Biochemist: The site on this STAS/SEC14 domain-containing protein from Flavobacterium is largely helical, with aromatic and aliphatic side chains mixed among polar ones. How does a nanobody cover the greasy parts without stranding polar groups away from water?

The target: MNIVITAENRDDYLFVVSKGEIESSQELAVHAGMIYEEFMKYAPKKVLIYQLETTFPTELSAYLTLVNHYIENFSNEAISAKVAVVIAEEYKEIGEFWETVCTNRGFLYHSFTDLDKAERWLLK

The starting nanobody: EVQLVESGGGLVQPGGSLRLSCTTSTSIFSLSVLGWYRQAPGKQRELVASIYGNGRAKYADSMKGRFTISRDNARNTVFLEMNNLTTEDTAVYYCNAREYLSFPLVNEYWGQGTQVTVSS

Modelled complex:
């Protein structure tokens, strides 16, 4: 609902900052779409999504609805960018969940709780 | 399995109006971002308008004020109201749906297109 997404096009990667409280499957979808909009403005090869100031639903049901539908209906081409996500420690399991889903789909994607580690991995 | 069915295209005189509609079969319609794109002969497909499940809408700069996008979640339908049409609006108009999960995961669907022709 009060989701703010900003982007800074740095020399080596797009730096995307997400702030706000996500409380539902609908807000998860809006959040993802807003990040996608920033990504499409620059079409970067590497993106770092900084989410330390974003709160997420902790109930897995918000995520399973989206994933089950995605799996049942998927046929799309993926983006080719390398993606690093930085998420607060209390949401580490949510980050790991999306990392598993994304890597199973062939994306270069990793979730971190430490910005420096994320940046080092992204720039390899 | 997800189908987008457009209607409402046709021939209209300059200054006229048309309302396009698109019905979708997705089970998570209210979570989808719906949009209208158009493609004139010899040109690339371009965004006209898009609308999120929460009602957040975006318009291409050249269409703002003349076109209005809206959605009816109960009927799984997205609309494009087009007013003050000119010959430059002649194109095939395509319905689009994007089902975002978590960046970068998305499913995208397109309709078959509906022709809009503006001529006297």
């Amino acid at each position: 609902m009060n989701i703010v997404i900003t982007a800074e096009n740095r020399d080596d990667y797009l730096f995307v900052v997400s702030k706000g409280e996500i409380e539902s499957s609908q807000e998860l979808a809006v959040h993802a779409g807003m990040i996608y909009e920033e990504f499409m403005k620059y079409a970067p090869k590497k993106v770092l999504i900084y989410q330390l100031e974003t709160t997420f639903p902790t109930e897995l049901s918000a995520y399973l609805t989206l994933v089950n539908h995605y799996i049942e209906n998927f046929s799309n081409e993926a983006i080719s960018a390398k993606v690093a996500v930085v998420i607060a420690e209390e949401y580490k399991e949510i980050g790991e969940f999306w990392e598993t889903v994304c890597t199973n789909r062939g994306f270069l994607y990793h979730s971190f709780t430490d910005l420096d580690k994320a940046e080092r991995w992204l720039l390899k | 399995e997800v189908q987008l069915v457009e209607s409402g295209g046709g021939l209209v005189q300059p200054g006229g109006s048309l309302r396009l509609s698109c019905t979708t079969s997705t089970s998570i319609f209210s979570l989808s971002v719906l949009g209208w794109y158009r493609q004139a002969p010899g040109k690339q497909r371009e965004l006209v308008a898009s609308i999120y499940g929460n009602g957040r809408a975006k318009y291409a700069d050249s269409m703002k004020g003349r076109f209005t996008i809206s959605r009816d979640n109960a009927r799984n339908t997205v609309f494009l109201e087009m007013n003050n049409l000119t010959t430059e609006d002649t194109a095939v108009y395509y319905c689009n749906a994007r089902e975002y999960l978590s960046f970068p995961l998305v499913n995208e669907y397109w309709g078959q297109g509906t022709q809009v022709t503006v001529s006297s």

Structural biologist: Mostly with CDR3. Numbering each chain sequentially, binder residues 100 to 106 lie against target side chains including Y36, Y70, W98 and F107. CDR1 meets the target's Q26 and H69, and CDR2 reaches its E37. All structures and binding effects here are computed, and none has been tested experimentally.

Biochemist: What do E99L and V106L do in CDR3?

Structural biologist: Computed binding goes up. E99 hydrogen-bonds to the target's H69, whereas leucine only grazes H69 and L66. L106 keeps valine's contact with target Y36 and adds a backbone hydrogen bond to S75. Shedding a charge beside a hydrophobic surface may help, but the mutations share the credit. This becomes the baseline.

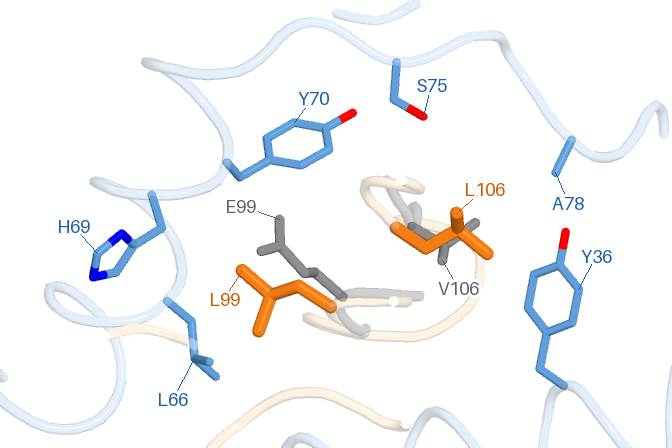
V106L and E99L near target Y36, H69 and S75, with old side chains gray, new ones orange and target residues blue. Throughout, dashed lines are the polar contacts of just the one model drawn; a bond that most other predictions lack is treated as absent in the text.

Biochemist: And S30D in CDR1, with S102N and L106P?

Structural biologist: They are predicted to impair binding severely, leaving no reliable pose. In the baseline, S30's backbone bonds to target Q26, S102 touches W98, and L106 meets Y36 and S75. Proline lacks a backbone NH and restricts the loop, so it is a suspect, though not an isolated one.

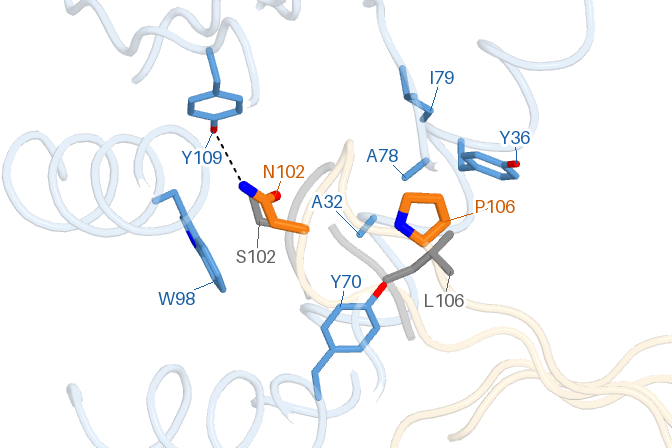
L106P and S102N with target Y36, Y70 and W98.

Biochemist: What about two serines in CDR3, P104S and Y109S?

Structural biologist: Computed binding falls sharply, and the nanobody cannot be placed with confidence. Binder P104 normally nestles against the target's I79, F107 and Y109, while the binder's own Y109 rests on target N73. Serine probably supplies neither the nonpolar surface nor proline's rigidity.

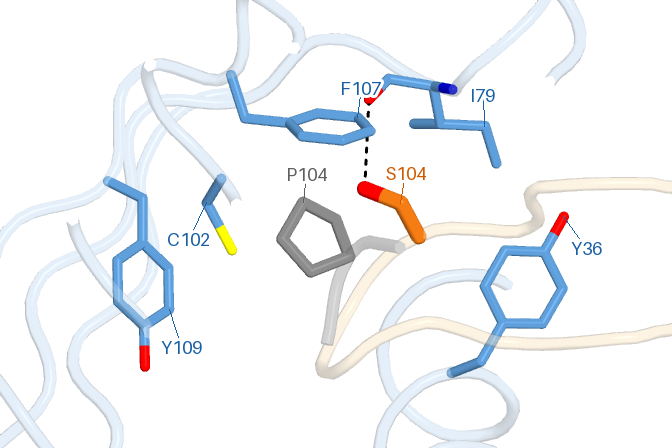
P104S with target I79, F107 and Y109.

Biochemist: How do S27Q and L101K fare?

Structural biologist: Computed binding goes far down, with no trustworthy arrangement of the complex. S27 merely brushes target H69, but L101 sits among the target's L66, Y70 and W98. Burying lysine's charge there would be costly, making it the likelier cause.

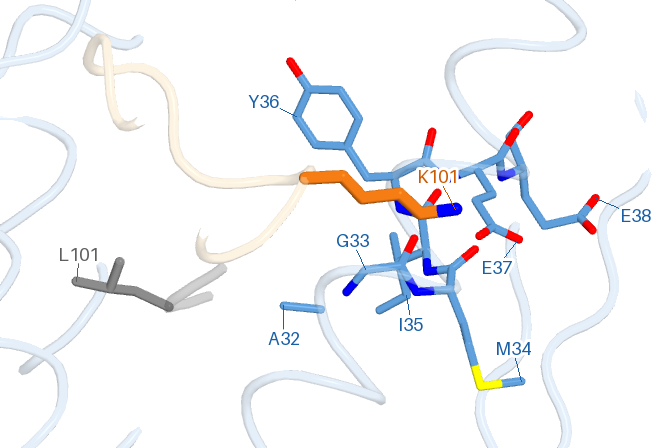
L101K, laid onto the baseline pose, with target A32, Y36 and E37.

Biochemist: Suppose G53A in CDR2 joins Y100R and P104G.

Structural biologist: That is predicted to impair binding greatly, and the pose is uncertain. G53's backbone bonds to target Q26 in the baseline, and Y100 covers A29, A32, G33 and Y36. Arginine would bring charge to that nonpolar helix face, while glycine would remove P104's contacts and loosen the loop.

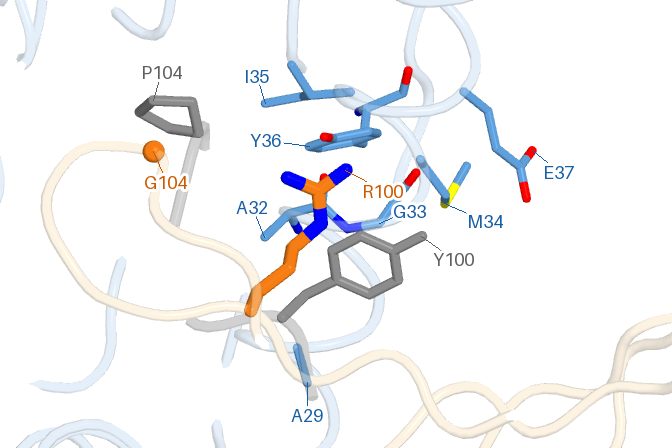
Y100R and P104G, laid onto the baseline pose, with target A32, G33 and Y36.

Biochemist: And G53A with just S32A?

Structural biologist: Computed binding is essentially unchanged, so the baseline stays. Binder position 32 has no lasting target contact either way, and A53 trades glycine's backbone hydrogen bond for a nonbonded contact with the same target Q26. Alanine seems tolerated, which points to Y100R or P104G in the previous mutant.

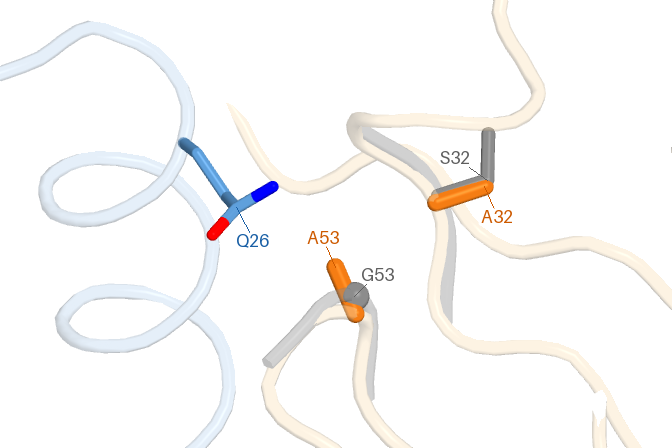
G53A and S32A with target Q26.

Biochemist: What if G53A comes with V33T in CDR1 and L101P?

Structural biologist: The combination is predicted to improve binding. Binder residue 33 stays off the target, and A53 again leans on Q26. P101 retains target Y70 and W98 but releases L66. Binder Y52 gains target M34 and loses its bond to G33's backbone, while Y100 and L105 let go of target A29 and V101, respectively. The contacts hardly explain the gain; proline may stiffen CDR3 while staying nonpolar. All three mutations enter the baseline.

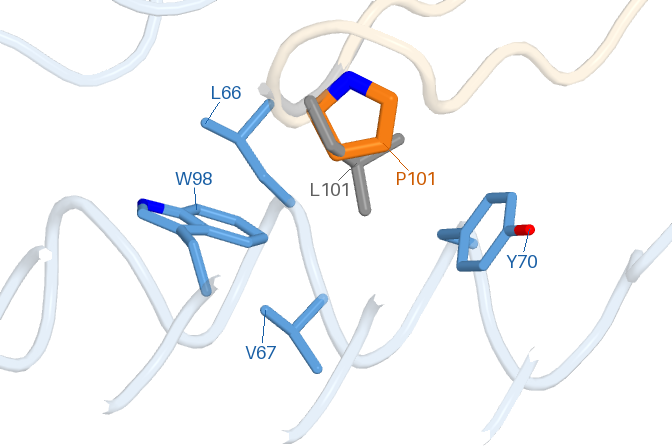
L101P with target L66, Y70 and W98.

Biochemist: What happens with L99E, restoring the glutamate, and L106P?

Structural biologist: Computed binding drops steeply, and no dependable pose emerges. The baseline leucines contact target H69 and Y36, respectively. The starting design accommodated glutamate, whereas both mutants carrying P106 lose their pose, so I suspect the proline.

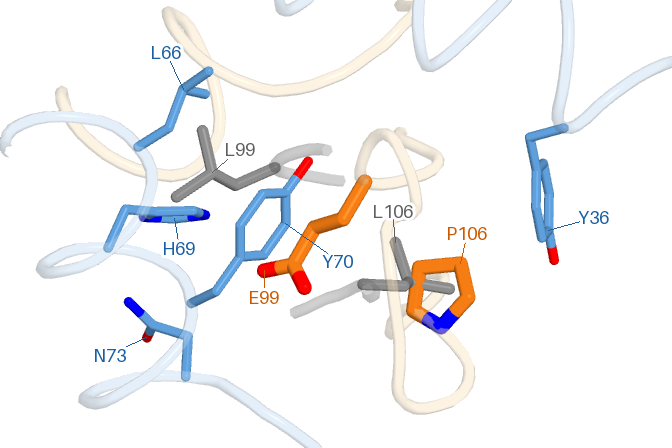
L99E and L106P with target Y36, L66 and H69.

Biochemist: How about L34M in CDR1 and R56V in CDR2?

Structural biologist: Computed binding goes up. R56 began in a salt bridge with target E37, but by now only skims the target's M34. Valine makes no persistent contact, nor does either residue at binder position 34. The contacts leave this gain unexplained, though an effect within the nanobody is possible. Both mutations carry forward into the baseline.

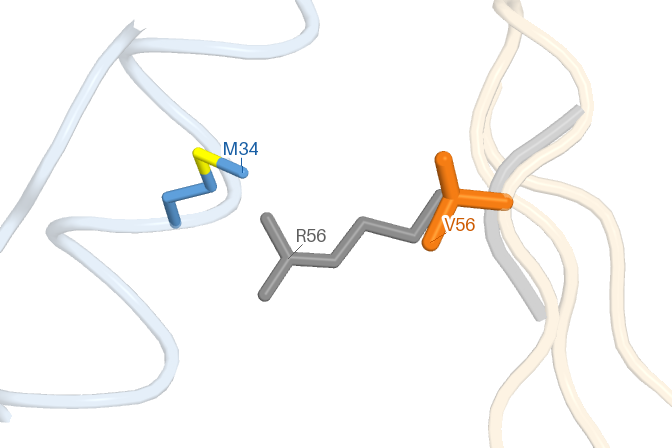
R56V with target M34.

Biochemist: What do Y52L, S102L and L106I give?

Structural biologist: They are predicted to impair binding. Y52 lies across target V30, M34 and E37 and hydrogen-bonds to E37; leucine, shorter and without a hydroxyl, scarcely reaches them. L102 and I106 keep target W98 and Y36, respectively, while binder Y109 leaves N73. Losing tyrosine 52 is the most evident cost.

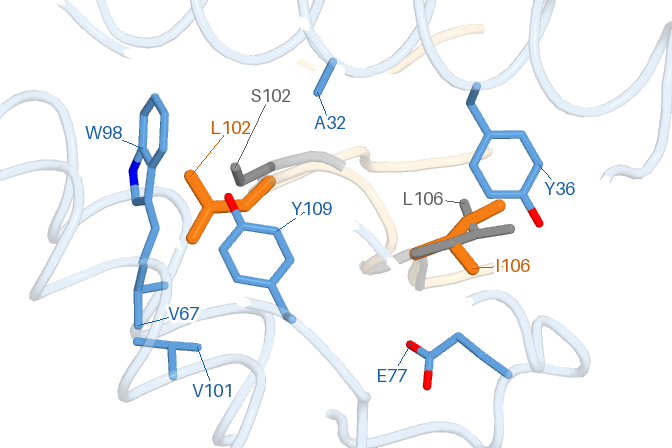
L106I and S102L with target Y36 and W98.

Biochemist: And L99Y, S102K and L105R, all in CDR3?

Structural biologist: Computed binding plunges, without a credible pose. In the baseline, L99 contacts target H69, S102 touches W98, and L105 fits among Y70, W98, C102 and F107. Two long cations probably cannot stay solvated in that hydrophobic patch, though the bulkier Y99 could contribute.

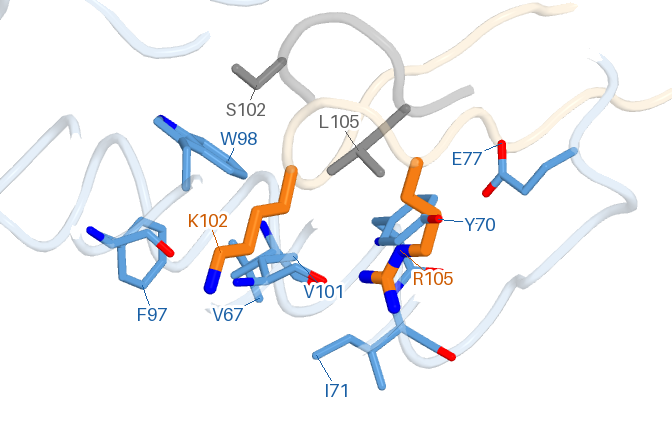
L105R and S102K, laid onto the baseline pose, with target Y70, W98 and V101.

Biochemist: What about A53S, S102L and N107Q?

Structural biologist: Computed binding goes down, despite several new contacts. S53 adds a backbone bond to target Q26, and L102 extends from target W98 to V101 and C102. The longer Q107 keeps Y70 but moves its hydrogen bond from the target backbone at N73 to I71. Meanwhile binder P101 and L105 both lose W98, and Y52 loses its packing against E37. The larger residue at 102 may crowd its neighbors off the tryptophan.

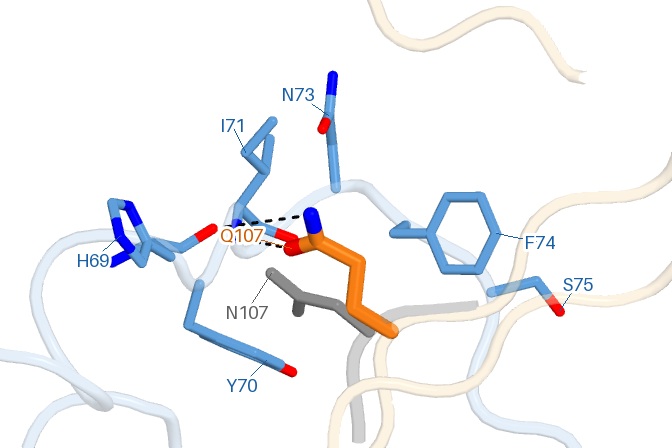
N107Q with target Y70, I71 and N73.

Biochemist: What do the conservative mutations I28V and Y109F do?

Structural biologist: They leave computed binding about level, and the baseline stands. V28 in CDR1 touches target H69 as isoleucine does. Binder F109 still rests against target N73 but loses tyrosine's hydrogen bond to its backbone, suggesting that bond is dispensable.

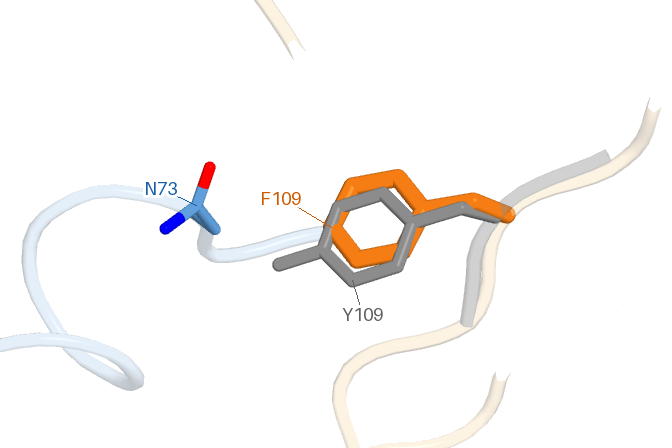
Y109F with target N73.

Biochemist: And I28L and Y109L together with P101S?

Structural biologist: This mutant is predicted to impair binding. L28 adds target N73 to H69, and Y52 picks up G33, but binder L109 drifts off the target. S101 keeps W98 and loses Y70. Either the ring at 109 or the nonpolar contact at 101 could be what is missed.

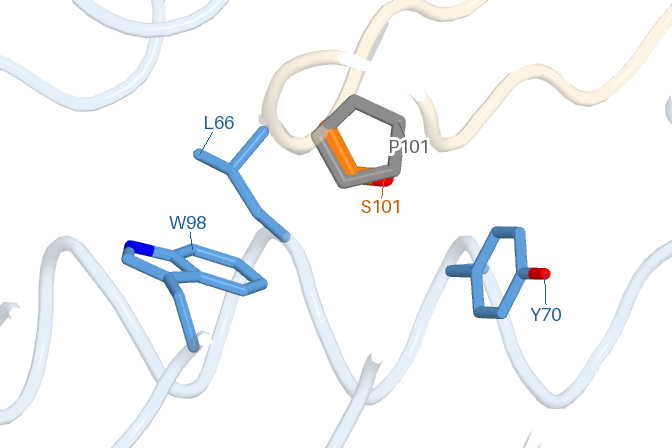
P101S with target L66, Y70 and W98.

Biochemist: How does CDR3 take S102G and L106D?

Structural biologist: Computed binding goes down. Glycine only grazes target W98 and A32, and D106 still meets Y36, but now with a carboxylate that is costly to desolvate. Binder L105 also loses target C102. New contacts, including a backbone bond from binder F103 to W98, apparently do not compensate.

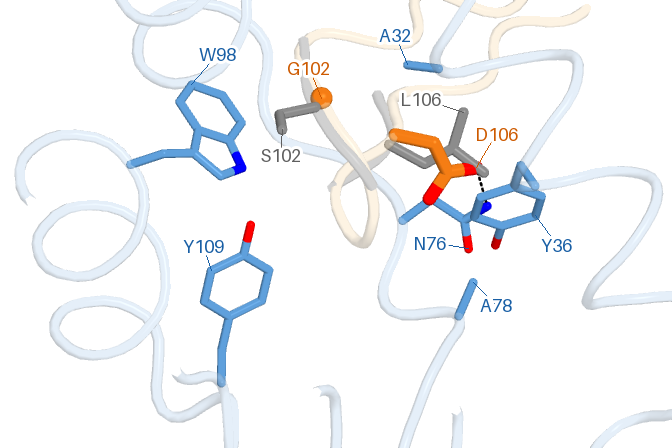
L106D and S102G with target A32, Y36 and W98.

Biochemist: What about N54L in CDR2 with L106E?

Structural biologist: The pair is predicted to impair binding heavily, and the nanobody shifts position. N54 touches target V30, whereas L54 meets Q26 and Y70. E106 abandons target Y36, and binder Y52 loses V30. An acid at 106 again looks unsuitable, although L54 might also drive the move.

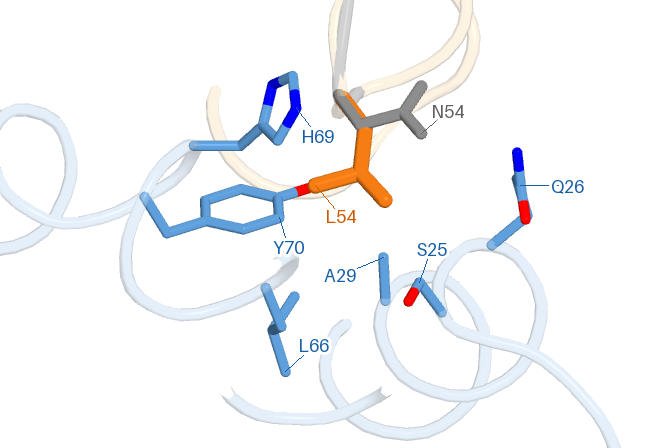
N54L, with the old binder laid onto the new pose, near target Q26, L66 and Y70.

Biochemist: And L99T, L105M and L106G?

Structural biologist: Computed binding goes down. T99 keeps target H69, and M105 keeps leucine's partners while adding target V101. But G106 has no side chain to offer Y36 and only brushes Y70 and S75. Binder F103 loses target V47 and binder Y109 loses N73, despite gains around L31 and A53. A more flexible CDR3 may seat less well.

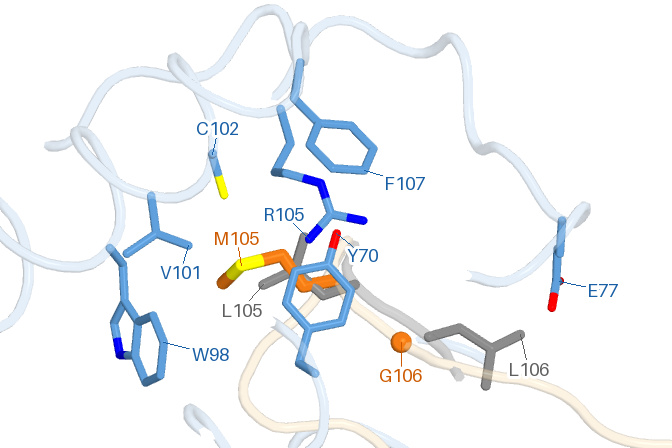
L105M and L106G with target Y70, W98 and V101.

Biochemist: Which design comes out best overall?

Structural biologist: The baseline carrying V33T, L34M, G53A, R56V, E99L, L101P and V106L. Its computed binding is far above the start's, and its interface is confidently predicted.

Its sequence: EVQLVESGGGLVQPGGSLRLSCTTSTSIFSLSTMGWYRQAPGKQRELVASIYANGVAKYADSMKGRFTISRDNARNTVFLEMNNLTTEDTAVYYCNARLYPSFPLLNEYWGQGTQVTVSS

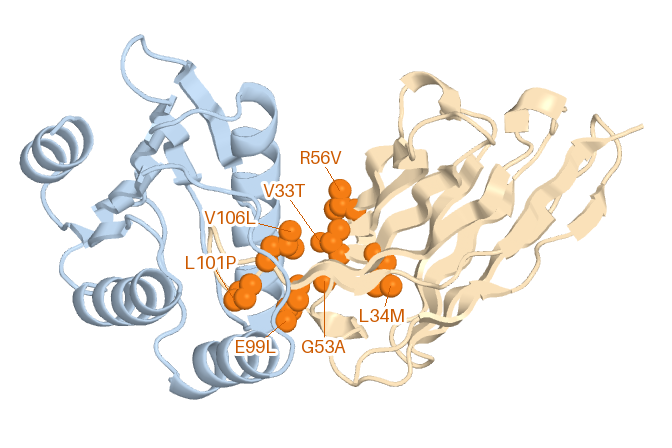
The whole final complex, with the target pale blue, the binder pale orange and side chains that differ from the start as orange spheres.

Biochemist: So what does this target want from a binder?

Structural biologist: The predictions favor a largely nonpolar CDR3 with a well-defined shape. Binder F103 reaches into a pocket lined by the target's I35, Y36, F39, V47, I49, I79 and V83, though no mutant tests it. Around it, they favor tyrosine at 100, proline at 101 and 104, a small serine at 102, and leucine at 99, 105 and 106, together covering the target's Y36, H69, Y70, W98 and F107.

At the rim, they favor binder Y52 and K58 against target E37, a small residue at 53 beside Q26, and N107 and an aromatic residue at 109 beside N73.

They disfavor positive charges at binder positions 100 to 102 and 105, an acid, proline or glycine at 106, and replacing P104 with serine or glycine. Since these mutations all come in combinations, each preference is an inference, and added contacts alone do not guarantee better predicted binding.